A helical minibinder against a tyrosine recombinase, edit by edit

The starting design was a 69-residue minibinder that laid two helices against a tyrosine recombinase from Enterobacteriaceae, possibly just one domain of that protein. All structures and binding outcomes here were computer predictions, with nothing measured at the bench.

Target sequence: MNRLLDIDINDPLAVRDRAMLEVMYGAGLRLSELVGLDIKHLDLESGEVWVMGKGSKERRLPIGRNAVAWIEHWLDLRDLFGSEDDALFLSKLGKRISARNVQKRFCRMGHQTRAE

Starting binder: SDEIEELKRQIRDVKARMLKLERKYAQMVEEGKSTETQFKGIGFLYEHAARDLASLQRQLAAAQAAAAQ

Predicted structure:
Amino acid sequence: MNRLLDIDINDPLAVRDRAMLEVMYGAGLRLSELVGLDIKHLDLESGEVWVMGKGSKERRLPIGRNAVAWIEHWLDLRDLFGSEDDALFLSKLGKRISARNVQKRFCRMGHQTRAE
Amino acid sequence: SDEIEELKRQIRDVKARMLKLERKYAQMVEEGKSTETQFKGIGFLYEHAARDLASLQRQLAAAQAAAAQ
């Protein structure tokens, strides 16, 4: 159901969290890889991200159309933070979001989803 | 105590973030180039910060009351 998405579409933190979820599951990223993404690691025209793999090799990974759409929406709202940080995903303070913060956000989202 | 000082630090940080959001809002109004979604979005960020501030202020008051016993 898209009703929860409509409620969240204007909340930058909710849009960020959804974009993180779509990218992590769409590309199969480890949490450390997700929080390590910079804006330059995106290729939205090709629908890919690249990450530093084992042995310091870069991997280009498809992320799917849903992830691309949520990243585009997030990038529009990301500007509101006024951040000079390279990180794709920002904390409330406009700095690279920590893995611990992401874990807390995903746990909260899971509890709310299960209660429905 | 360490708990009270940490709460005071967090309150200062939230207040600083709210001031940055107020300045960003004023800039958006003056420039006249922001979308409706962006205006609603900054409102959400401000409300998130306001809720954080209220919660931290309640926690500080409780910690200070506990320390006075």

On the binder's first helix, R17 lay against target loop residues K92 and L93, K24 formed a salt bridge with target D79, and M28 rested on target L80. On the second helix, Q38 hydrogen-bonded to the backbone of target D76, K40 and F44 met the target loop around N10, and L45 sat among target P12, L13, L80 and F81. Further along, H48 hydrogen-bonded to target D11 and D52 paired with target K92. Each mutant was built on and compared with the best binder so far, called the baseline.

The first mutant combined I42→D with F44→K and was predicted to bind far worse. I42 had grazed target L80, and F44 had covered target N10 and D11. With charges replacing both nonpolar side chains, the binder could no longer be placed reliably. Lost packing was a plausible cause, though the two edits could not be separated.

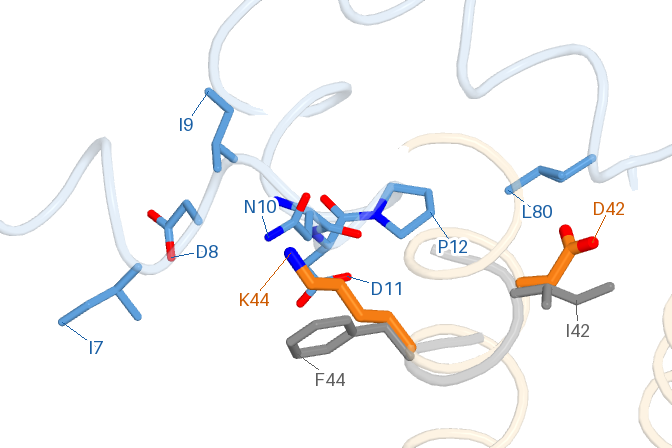
I42→D and F44→K laid onto the baseline pose near target N10, D11 and L80, with old side chains in gray, new ones in orange and target residues in blue. In every panel, a dashed line is a polar contact in that particular model; the description keeps to bonds found in a majority of the models.

K40→Q left predicted binding about the same. The lysine had leaned on target N10, and glutamine hydrogen-bonded to it instead, while binder L45 lost touch with target L80. The gain and loss may have cancelled, and the edit was not kept.

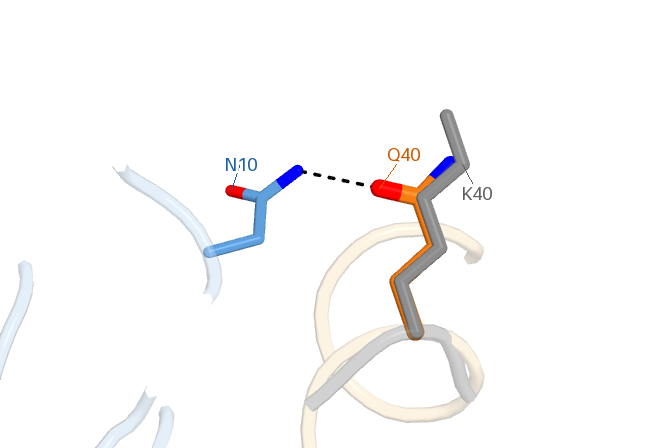
K40→Q beside target N10.

With F44→Y, the modelled interaction was essentially unchanged. Tyrosine preserved the ring's packing against target N10 and D11 and also reached target D8, forming a hydrogen bond. Such bonds often gain little when they compete with water, which may be why F44 was not displaced from the baseline.

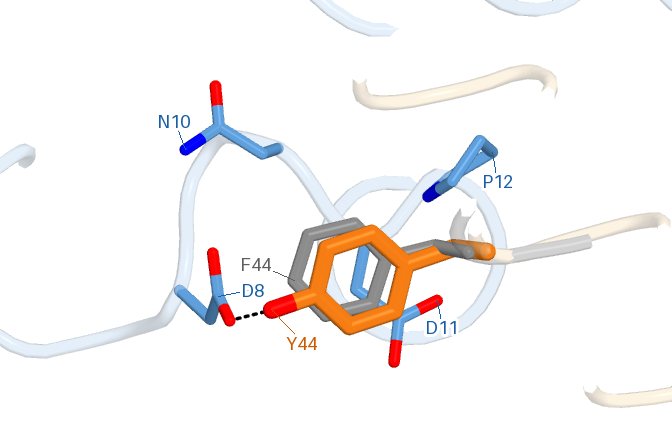
F44→Y with target D8, N10, D11 and P12.

L45→F was predicted to weaken binding severely. Leucine had fitted into the hydrophobic patch of target P12, L13, L80 and F81, whereas the mutant had no dependable pose. Phenylalanine is hydrophobic too, so the likely trouble was the size and shape of its rigid ring.

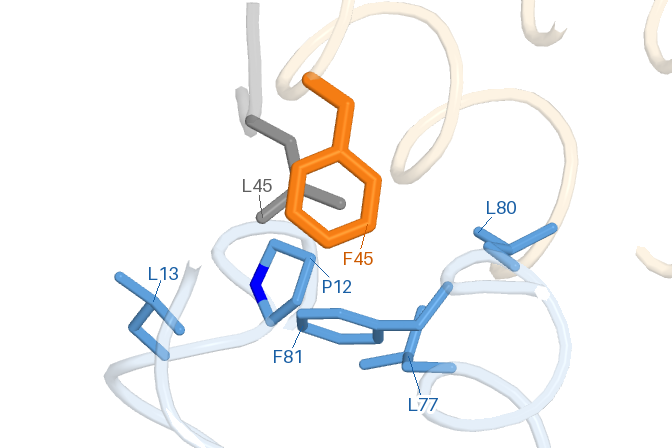
L45→F among target P12, L13, L77, L80 and F81.

Pairing Q38→N with I42→L made the modelled interaction weaker. Asparagine, one carbon shorter, still touched target L80 but lost the hydrogen bond to the target D76 backbone. Leucine at 42 only skimmed L80, as isoleucine had. Binder K24 also lost its salt bridge to target D79, and M28 its contact with L80. The shorter reach at 38 seemed a reasonable explanation, but neither edit was tested alone.

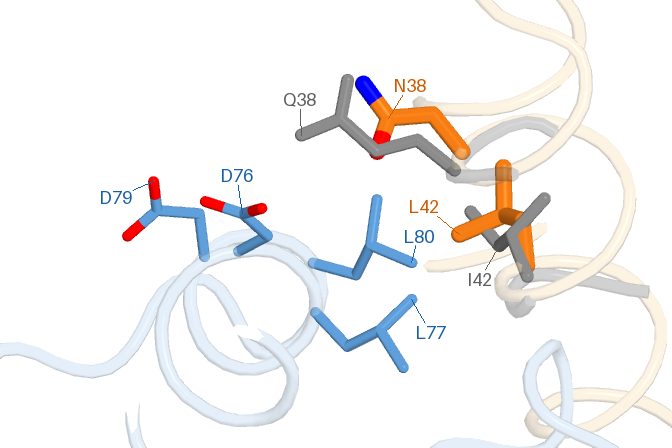
Q38→N and I42→L near target D76, L77, D79 and L80.

The T37→F mutant was predicted to bind much worse. Threonine had sat just within reach of target I9, N10, H73, D76 and L77. Light contacts like these can look like room to fill, but phenylalanine gave no trustworthy placement, suggesting that the gap was too narrow for a ring.

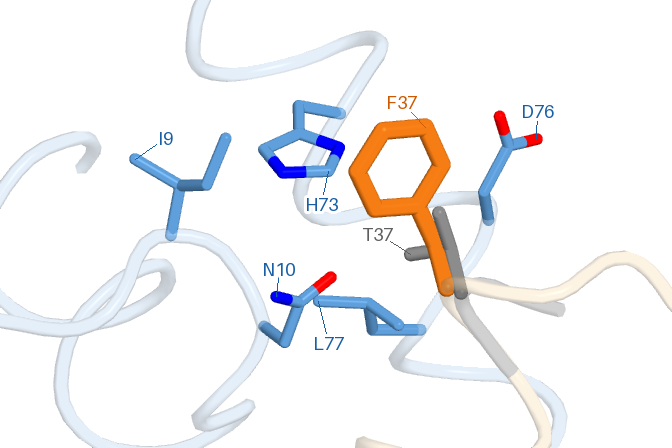
T37→F with target I9, N10, H73, D76 and L77.

K40→Y weakened the modelled interaction. Lysine had rested against target N10, and with tyrosine the pose was too uncertain to read new contacts. Since glutamine had been tolerated, losing a slender, flexible chain probably mattered more than losing the charge.

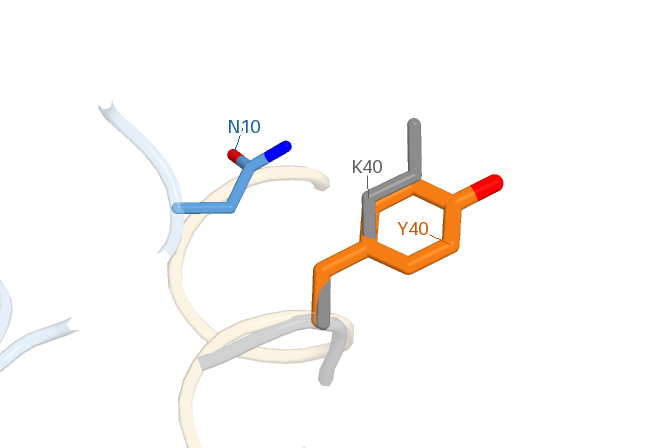
K40→Y next to target N10.

Together, L45→K and H48→W were predicted to weaken binding greatly. One edit put a charge where leucine had met the target's hydrophobic patch, and the other put a bulky ring where histidine had contacted target D11 and L13. Either could have been why no reliable pose emerged.

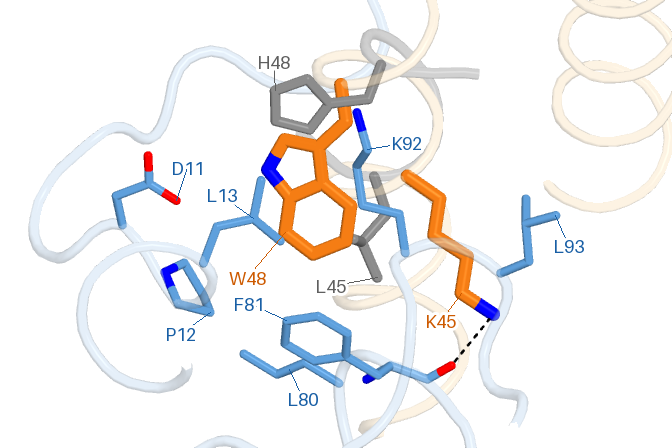
L45→K and H48→W near target D11, P12, L13, L80 and F81.

The modelled interaction also became far weaker with M28→W. Methionine had lain against target L80, and the tryptophan mutant could not be positioned with confidence. A flexible chain can adapt to a neighbouring leucine in a way that a broad indole presumably could not. The starting design was still the baseline.

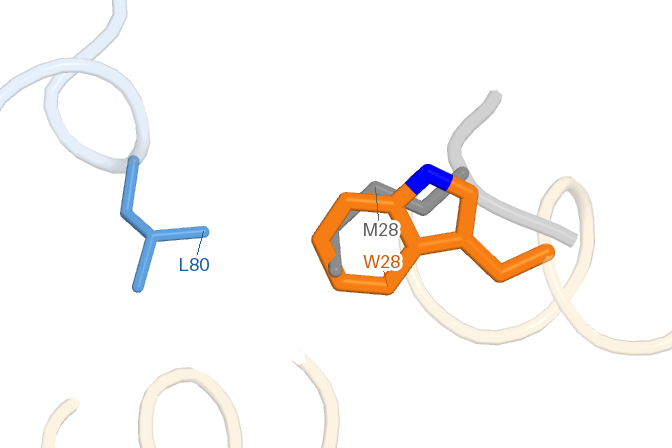
M28→W beside target L80.

The mutant carrying F44→L and Q64→E was predicted to bind better, and both edits entered the baseline. Leucine kept the contacts with target N10 and D11, and binder I42 now settled properly against target L80. Position 64 had no consistent target contact before or after. The smaller side chain at 44 may have let the helix seat more closely, though an indirect contribution from E64 could not be excluded.

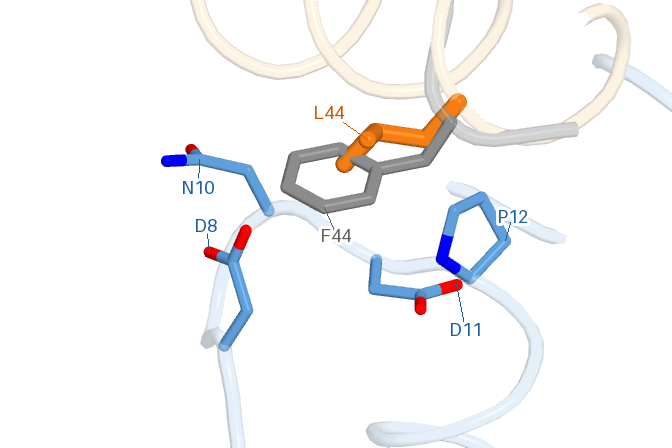
F44→L with target D8, N10, D11 and P12.

R17→Y was predicted to weaken binding relative to this new baseline. Here arginine hydrogen-bonded to the backbone of target K92 and lay against K92 and L93. Tyrosine did the same, so the contacts did not explain the loss.

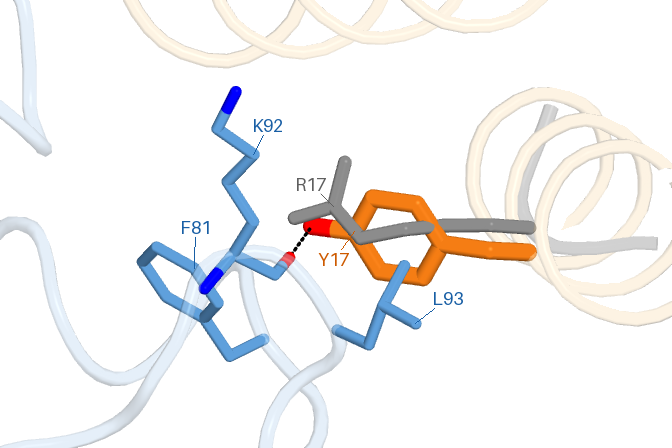
R17→Y near target F81, K92 and L93.

When R17→Y came with K40→N, the modelled interaction got much weaker. Tyrosine again kept arginine's contacts, and asparagine touched target N10 as lysine had. The drop exceeded that for R17→Y alone, pointing to an added cost from K40→N in this setting, although no lost contact accounted for it.

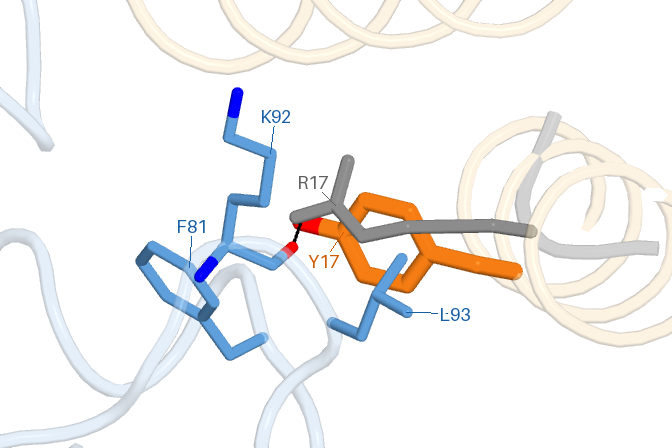
The R17→Y edit of the double mutant, with target F81, K92 and L93.

H48→D was predicted to strengthen binding and was carried forward. Histidine had hydrogen-bonded to target D11 and pressed against D11 and L13. Aspartate gave all that up for a salt bridge with target K92, which binder D52 had engaged from the start. Complementing that lysine's positive charge was apparently worth more than the histidine's contacts.

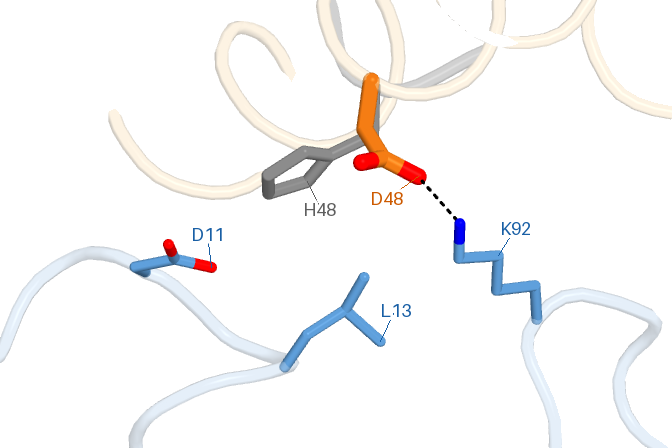
H48→D with target D11, L13 and K92.

With L45→Q, the design was predicted to bind far worse. Leucine's fit against target P12, L13, L80 and F81 gave way to an unresolved pose. Glutamine is close to leucine in size but polar, so alongside the phenylalanine result, this suggested that the patch needed both a nonpolar surface and a matching shape.

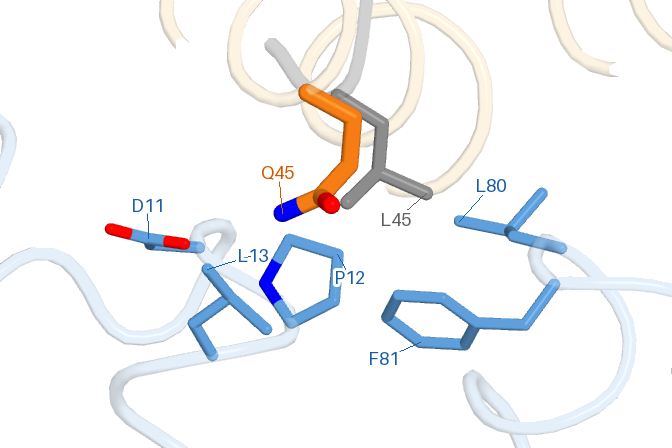
L45→Q among target P12, L13, L80 and F81.

Combining I42→E and L44→I gave a weaker modelled interaction. Glutamate still lay against target L80, and isoleucine added target P12 to the existing N10 and D11 contacts. Elsewhere, binder K24 gained packing with target D79 while Q38 lost its packing with L80. A carboxylate beside a leucine may have been costly, as may a beta-branched residue at this spot in the helix, but the pair left that open.

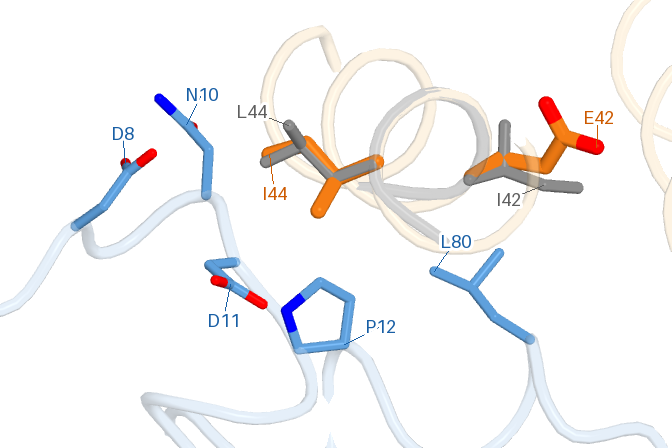
I42→E and L44→I near target N10, D11, P12 and L80.

K20→E made no appreciable difference to predicted binding and was not kept. Lysine had hydrogen-bonded to the backbone of target F81 and touched target G82, while glutamate found no lasting partner. Binder R17 picked up a bond to that same backbone as it lost its packing with target K92, and binder D13 met target L93. This reshuffling may have offset the loss.

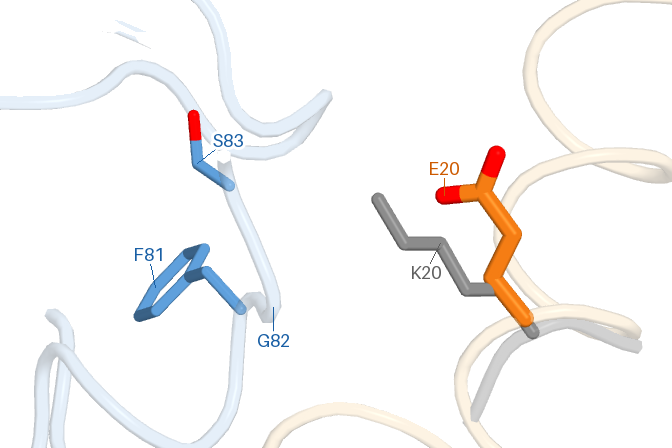
K20→E beside target F81, G82 and S83.

R17→F made the modelled interaction stronger and joined the baseline. Arginine had lain against target K92 and L93, with its positive charge close to the lysine's. Phenylalanine kept that packing, removed the like charge and reached target F81 as well. Removing the charge was unlikely to be the whole story, since tyrosine is also neutral and had fared worse. The fully nonpolar ring and its F81 contact may have made the difference, though tyrosine was tested before H48→D changed the surroundings.

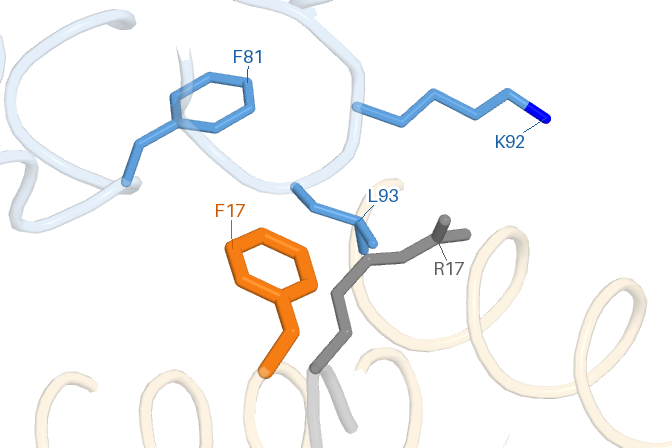
R17→F with target F81, K92 and L93.

The best design overall carried R17→F, F44→L, H48→D and Q64→E. It was predicted to bind far better than the starting design, with a confidently modelled interface.

Final binder: SDEIEELKRQIRDVKAFMLKLERKYAQMVEEGKSTETQFKGIGLLYEDAARDLASLQRQLAAAEAAAAQ

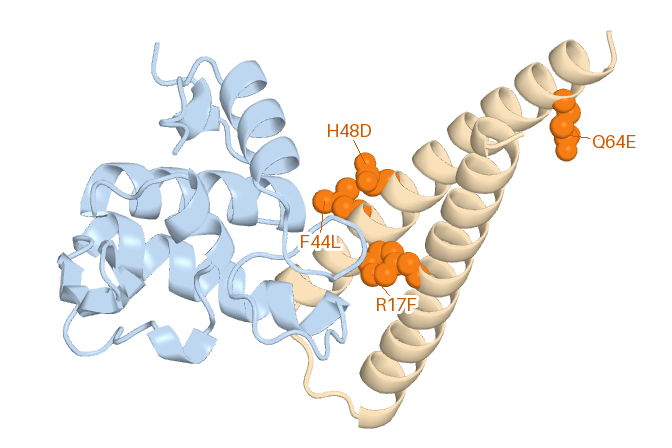
The whole final complex, with the target in pale blue, the binder in pale orange and the side chains that differ from the start as orange spheres.

For this target, the predictions favored a closely fitted nonpolar centre. That meant leucine at binder position 45 against target P12, L13, L80 and F81, supported by M28 and I42 on target L80. Leucine at 44 suited the target's N10 and D11 loop, although its gain was seen only together with Q64→E. Around target K92, the preference was for acidic partners at binder positions 48 and 52 and a phenylalanine at 17 that also met target F81 and L93, with binder V14 against L93 too. Polar contacts completed the interface: binder K24 with target D79, Q38 with the target D76 backbone, and T37 and a long, flexible residue at 40 with target N10.

The predictions disfavored large rings at binder positions 28, 37, 40 and 45, a polar residue at 45, and tyrosine at 17. Acids at 42, lysine at 44 and asparagine at 38 or 40 also looked risky, though each appeared only in a double mutant. Extra hydrogen bonds to the target's D8 and N10 loop brought no clear predicted benefit, so fit and charge pairing seemed the better guides.